# Editing a minibinder against a Mesorhizobium 2'-5' RNA ligase

The binder covered a patch of the Mesorhizobium 2'-5' RNA ligase made up of a helix, the loop leading into it, and neighbouring strands near the end of the chain. No binding was measured, and both the structures and the outcomes described here came from computational prediction.

Target sequence: MQKRFDFMEENIPLRRHPDRVFFTVFLGGMAKALVEKIGNYIKSLYGISAQLRPLDHLHVSLQHVGDFPRLKSKYIWAACRAAEAVSGKPFTVSLDRAMSFTGRRPGKYPFVLCGDGNAATFELHQRLAVAMRKNGLKAGFEFTPHMTLFYAPISVPMCPIEPVSFEVDEFILIHSKLGQTKYETLGRWPLRG

Starting binder, 63 residues: DKKLERQLKAALKELEKIEKQYPGMGFDELFDAARKLIKRAQSKKLARFIIDYVLEEIEEQLQ

Co-folded model of the target and the binder:
Amino acid sequence: MQKRFDFMEENIPLRRHPDRVFFTVFLGGMAKALVEKIGNYIKSLYGISAQLRPLDHLHVSLQHVGDFPRLKSKYIWAACRAAEAVSGKPFTVSLDRAMSFTGRRPGKYPFVLCGDGNAATFELHQRLAVAMRKNGLKAGFEFTPHMTLFYAPISVPMCPIEPVSFEVDEFILIHSKLGQTKYETLGRWPLRG
Amino acid sequence: DKKLERQLKAALKELEKIEKQYPGMGFDELFDAARKLIKRAQSKKLARFIIDYVLEEIEEQLQ
Repeated sequence: MQKRFDFMEENIPLRRHPDRVFFTVFLGGMAKALVEKIGNYIKSLYGISAQLRPLDHLHVSLQHVGDFPRLKSKYIWAACRAAEAVSGKPFTVSLDRAMSFTGRRPGKYPFVLCGDGNAATFELHQRLAVAMRKNGLKAGFEFTPHMTLFYAPISVPMCPIEPVSFEVDEFILIHSKLGQTKYETLGRWPLRG
Repeated sequence: DKKLERQLKAALKELEKIEKQYPGMGFDELFDAARKLIKRAQSKKLARFIIDYVLEEIEEQLQ
């Protein structure tokens, strides 16, 4: 079964809309070494020269708020109000397979970790979508939880991996500017139950 | 981080000054929401956006 990529972070030079805002959960620190090992193994196996994304940037995106020509207060306000309305318990992300997703651009395939057993991640995505729409933001409900490690010109077939598991006790609103390797944390919301 | 805490305290003081300019005008929920968001902010930039939104909303409603 082939998975579709709902929140593909595209590295397209969108000069008119360089400011990206999105909700995410980040890779847990204890799992970083395993993820790096998996990424490096696949790169070696397929002769891929692409760099892994910085380990501190590895994440499972929950909702894309938008790409903007400049950040506007009304969109940031709406995103924060949506996040305030979402509650939940801490949960575990579990990623037990690796593969390339079909990308939007030929020759630039996202290589991802994913898995089917991420019901809590999916639920958080859905609650955010509802809350975002109540606050006037666009939000999608199609979602395949995944963590992009790199983009490559080679499409890697699905393979099982040693499961990557990490606990999530917060979700985060990030501002990212096109062409920069820096994520700026705008806000954090705890998951306490 | 002490620098962020100082910046957010300054933002809360600015918000309080704005609030005092509009007593009894129906903006209590707006200011309450803004305070909660600023207290949780992870950057001066977000706090600035929150204050800007409050000012824009007040201006729009008083037109």

In the starting model, binder helices 2 and 3 lay against the target helix, around target W77 and C80. The binder loop connecting them ran along the target strand that includes E184 to R188. Each mutant was made from the best design at that point, the baseline, and compared with it.

## Helix 2 against the target helix

A33P, in binder helix 2, was predicted to be advantageous. The alanine had rested against target W77, and the proline kept that contact while also reaching target R81, although binder L30 lost its contact with W77. Proline often disrupts a helix but can fit near the start of one, and here its ring may have supplied useful nonpolar surface. The edit was carried into the baseline.

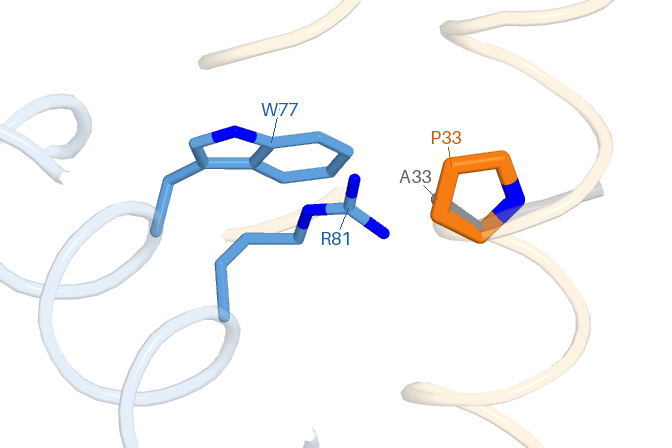
A33P beside target W77 and R81, with the old side chain in gray, the new one in orange and target residues in blue. These views use one predicted model apiece and draw its polar contacts as dashes; the text follows the consensus of the predictions, so the two can differ.

At the next position, A34L was predicted to be severely damaging. Binder A34 had sat directly against target W77, and with leucine there the binder could not be placed reliably. That left no new contacts to inspect, but a likely explanation is that a space suited to a methyl group could not hold a branched side chain. Alanine stayed.

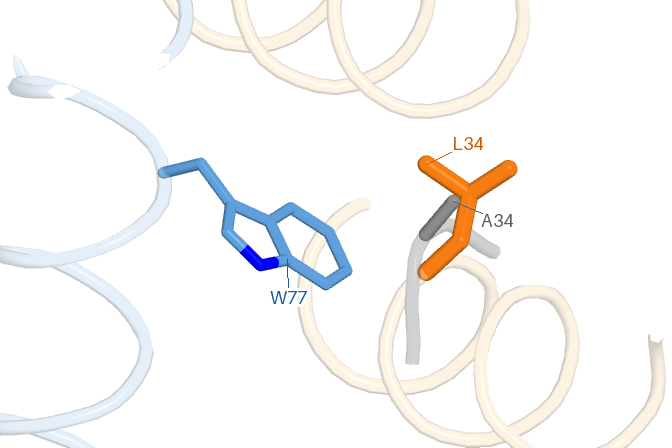
A34L shown with target W77.

## Charged contacts from helices 2 and 3

The helix 3 edit K45A was predicted to be tolerated, with essentially no change. The lysine had made a hydrogen bond to target H175 and a salt bridge with target E184. Alanine only grazed E184, while binder L30 regained its contact with target W77. Polar pairs near solvent often add little because water competes for both partners, which may explain why these could go. With nothing gained, the baseline kept K45.

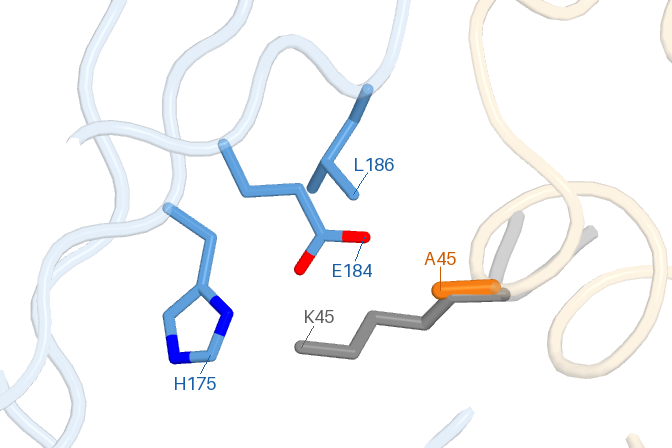
K45A shown with target H175, E184 and L186.

K36Q, in helix 2, also came out as tolerated, scoring about level with the baseline. A salt bridge with target E84 became a hydrogen bond to the same residue, suggesting that a neutral polar partner served about as well as a charged one. The edit was not kept.

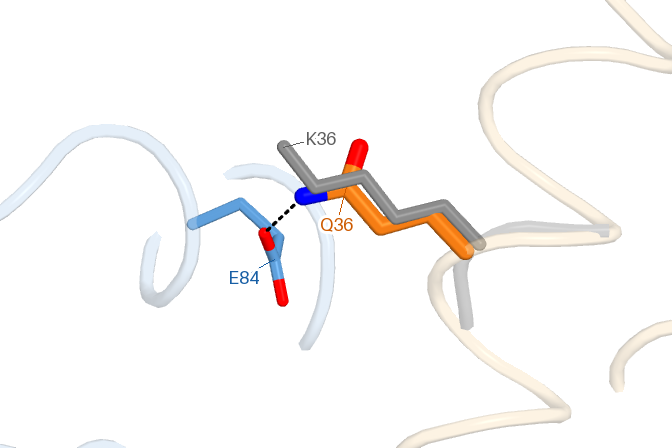
K36Q next to target E84.

## Helix 3 at the start of the target helix

The prediction for Y53Q was that it would be strongly damaging. Binder Y53 had lain across target S73, K74 and W77. Glutamine still touched those residues and even added hydrogen bonds to S73 and the backbone of K74. Elsewhere, however, hydrogen bonds from binder R40 to the target R188 backbone and from binder E56 to target S73 disappeared. The new polar contacts apparently could not replace a broad, rigid ring, so tyrosine remained.

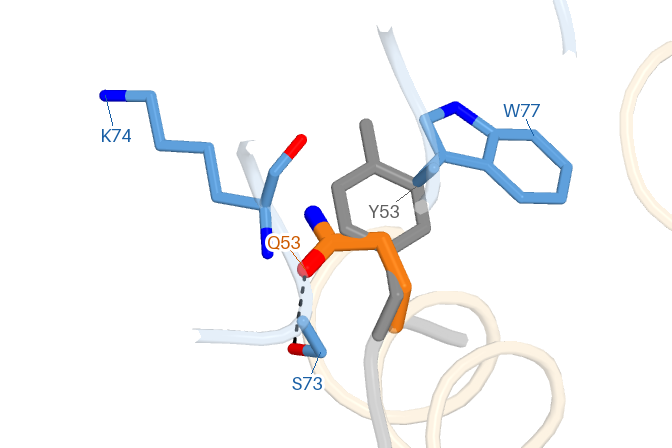
Y53Q shown with target S73, K74 and W77.

## The loop along the target strand

In the binder's connecting loop, S43P was predicted to be highly damaging. Serine had only brushed target E184, T185 and L186, yet the proline mutant had no dependable bound arrangement. Proline restricts the backbone and removes its amide hydrogen, so it may have distorted the loop that presented binder Q42 to the strand. The edit was dropped.

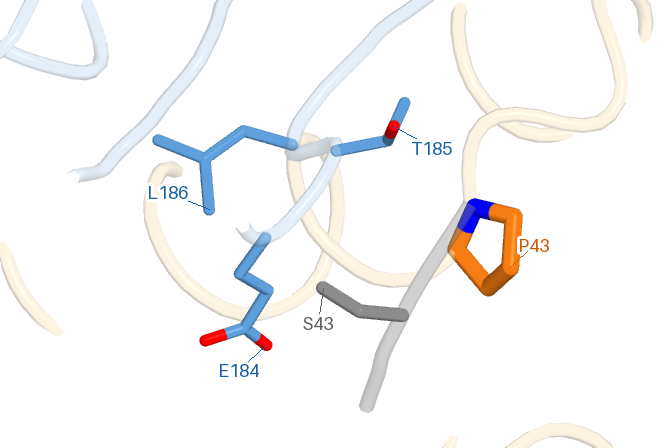
S43P, with the mutant laid onto the earlier design's pose, near target E184, T185 and L186.

A41D, in the same loop, was predicted to be damaging. Alanine had made marginal contact with target L186, whereas aspartate found no lasting partner. Binder Q42 lost its contact with target T185 and its backbone hydrogen bond with target L186, and binder R40 lost its bond to the target R188 backbone. A new contact between binder K45 and L186 did not appear to compensate. A charge beside that nonpolar target residue plausibly loosened the loop, and the baseline kept A41.

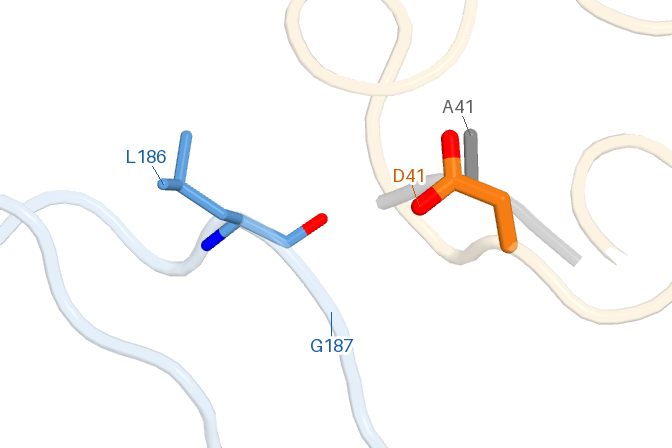
A41D near target L186 and G187.

## Side chains along the target helix

Back in helix 2, A34S was predicted to be very damaging. Serine replaced alanine's nonpolar contact with target W77 with a hydrogen bond. Binder L37 gained contact with target R81, but binder P33 came away from W77 and binder Q42 lost its backbone bond with target L186. Together with A34L, this suggested that position 34 needed to be both small and nonpolar. Alanine was again retained.

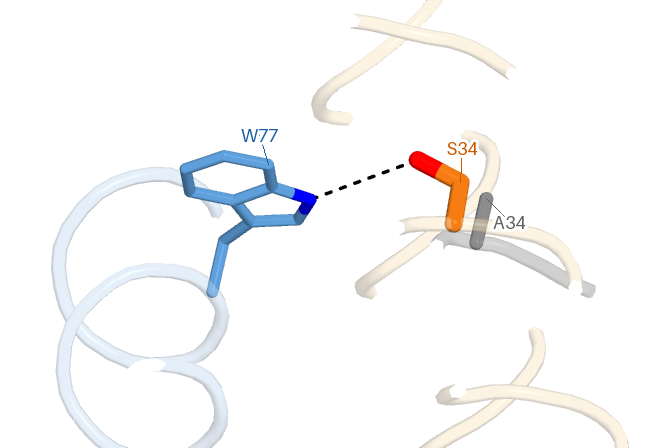
A34S beside target W77.

L46F, in helix 3, was predicted to be severely damaging. The leucine had touched both C80 on the target helix and L186 on the target strand. Phenylalanine gave no trustworthy model of the complex, perhaps because its larger, stiffer ring could not fit between them. The mutant was set aside.

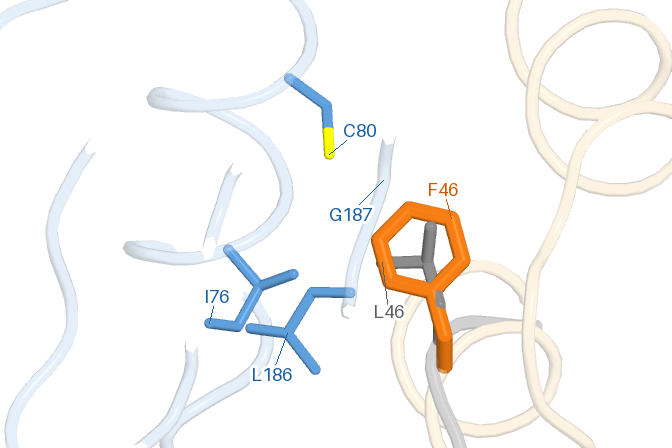
L46F shown with target I76, C80, L186 and G187.

For Y53M, also in helix 3, the predicted effect was strongly damaging. Methionine kept the tyrosine's contacts with target S73 and W77 and reached target F5, but lost target K74. Binder L30 and L37 picked up target W77 and R81, respectively, while binder F49 lost target K72 and binder Q42 lost its backbone bond to the strand. Since flexible replacements fared poorly whether polar or nonpolar, the shape of the tyrosine probably mattered. Y53 stayed in the baseline.

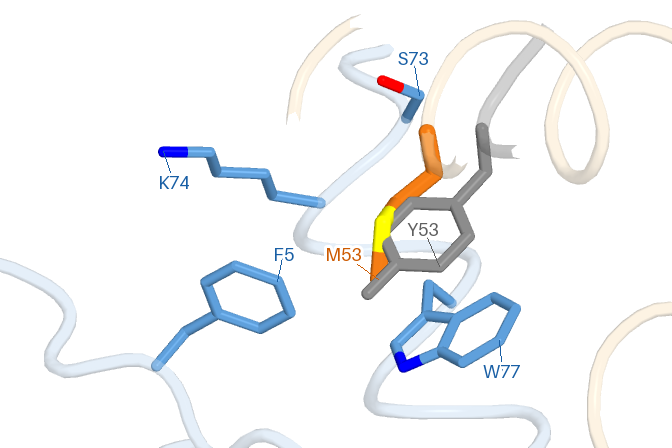
Y53M shown with target F5, S73, K74 and W77.

L46M was predicted to be damaging, though less so than L46F. Methionine preserved the contacts with target C80 and L186 and added target I76, and binder L30 returned to target W77. Against that, the backbone bond between binder Q42 and target L186 was lost, as was the contact between binder F49 and target K72. The longer side chain may have nudged the binder out of position. Leucine was kept, apparently fitting this site better than either hydrophobic alternative.

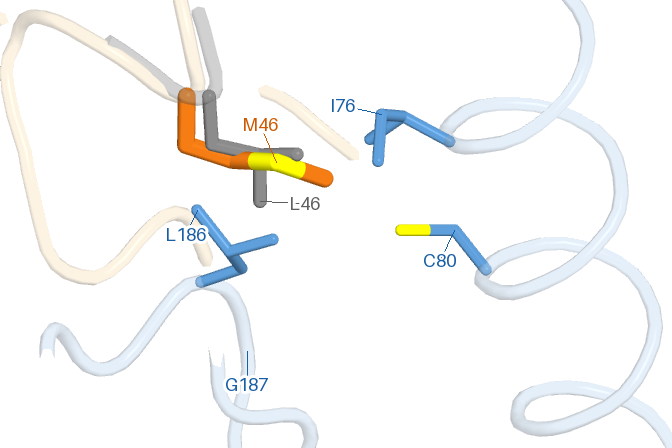
L46M among target I76, C80, L186 and G187.

One turn along helix 3, F49K was predicted to be highly damaging. The phenylalanine had covered target L71, K72, S73 and I76, where the loop enters the target helix. With lysine, no reliable placement emerged. A positive charge was probably a poor match for the nonpolar target L71 and I76, particularly with target K72 nearby. The baseline was unchanged.

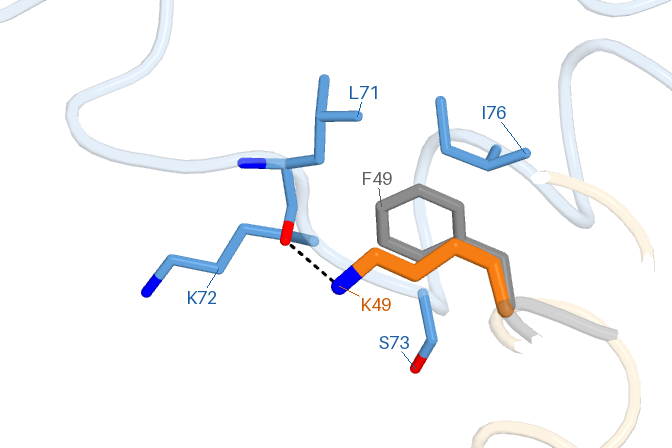
F49K shown with target L71, K72, S73 and I76.

At the same position, F49L was predicted to be advantageous. Leucine held on to target L71, S73 and I76 while giving up K72, and binder K45 now settled against target L71 and L186. The site seemed to call for a hydrophobic residue, with the smaller one perhaps leaving its neighbour room to approach the target. The baseline became A33P+F49L.

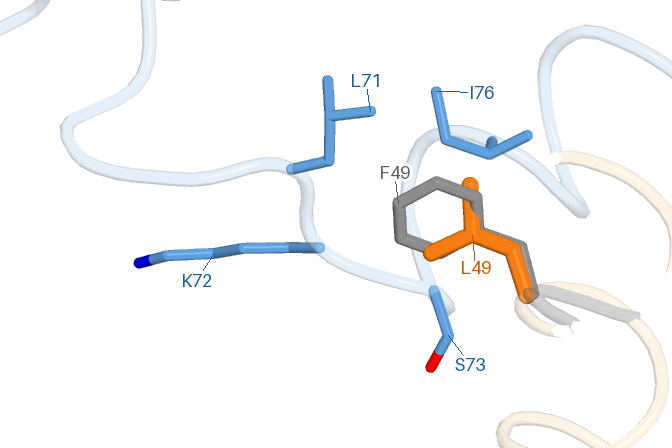
F49L shown with target L71, K72, S73 and I76.

L37F, in helix 2, was predicted to be advantageous. Leucine had contacted target W77, C80 and E84, and phenylalanine extended that coverage to target R81, which binder P33 no longer touched. Binder R40 now bonded to the target R188 backbone through its own backbone and reached target P190. In the loop, binder S43 gained contact with target E84's counterpart on the strand, E184, while binder Q42 stopped packing against target L186 but kept its backbone bond. The ring likely filled this stretch of the target helix more completely, though the shifts along the strand may also have helped. The edit joined the baseline.

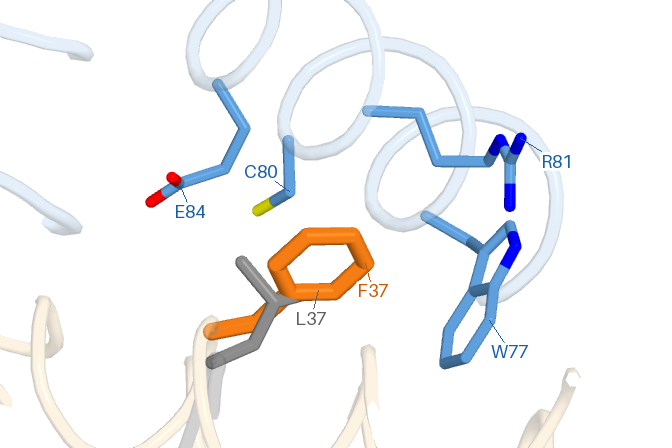
L37F shown with target W77, C80, R81 and E84.

## Helix 1 and the loop after it

P23K, in the loop before binder helix 2, was predicted to be tolerated and made no clear difference. Neither proline nor lysine had a persistent contact with the target, which probably explained the neutral result. It was not carried forward.

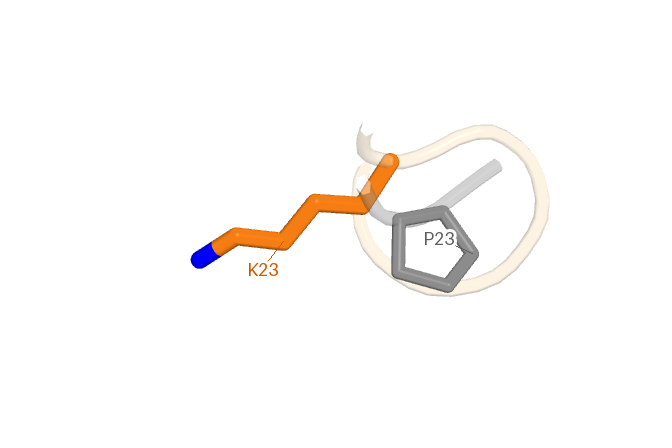
P23K, with no target residue close enough to be drawn.

In binder helix 1, R6K was likewise tolerated in the prediction, leaving the design about where it was. The edit preserved the positive charge, and neither side chain engaged the target steadily. The baseline kept R6.

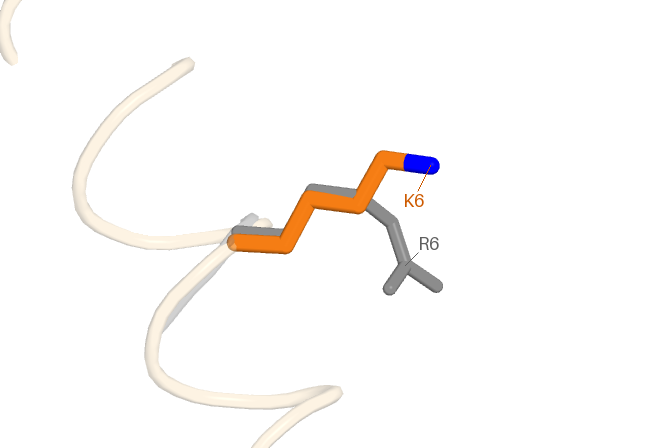
R6K, with no target residue near enough to be shown.

## The interface as a whole

The best design was A33P+L37F+F49L, and together these edits were predicted to be strongly advantageous over the start, with a confidently modelled interface.

Final binder: DKKLERQLKAALKELEKIEKQYPGMGFDELFDPARKFIKRAQSKKLARLIIDYVLEEIEEQLQ

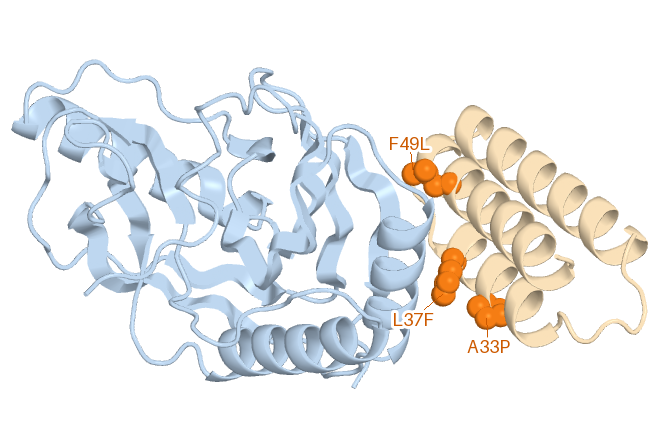
The final complex, with the target in pale blue, the binder in pale orange and the side chains that differ from the start as orange spheres.

The predictions favored a closely fitted nonpolar surface around target W77 and C80. On binder helix 2, that meant proline at 33, a small alanine at 34 and phenylalanine at 37. On helix 3, it meant leucine at 46 between the target helix and strand, leucine at 49 against target L71 and I76, and tyrosine at 53. Binder I50 and V54 also touched target W77 but were never edited.

They also favored keeping the binder loop paired with the target strand. The backbone bond between binder Q42 and target L186 vanished in several damaging mutants, although none isolated its contribution. The salt bridges from binder K36 and K45 each appeared dispensable.

The binder changes that the predictions argued against were bulk or polarity at 34, aspartate at 41, proline at 43, phenylalanine or methionine at 46, lysine at 49, and a flexible chain in place of the ring at 53.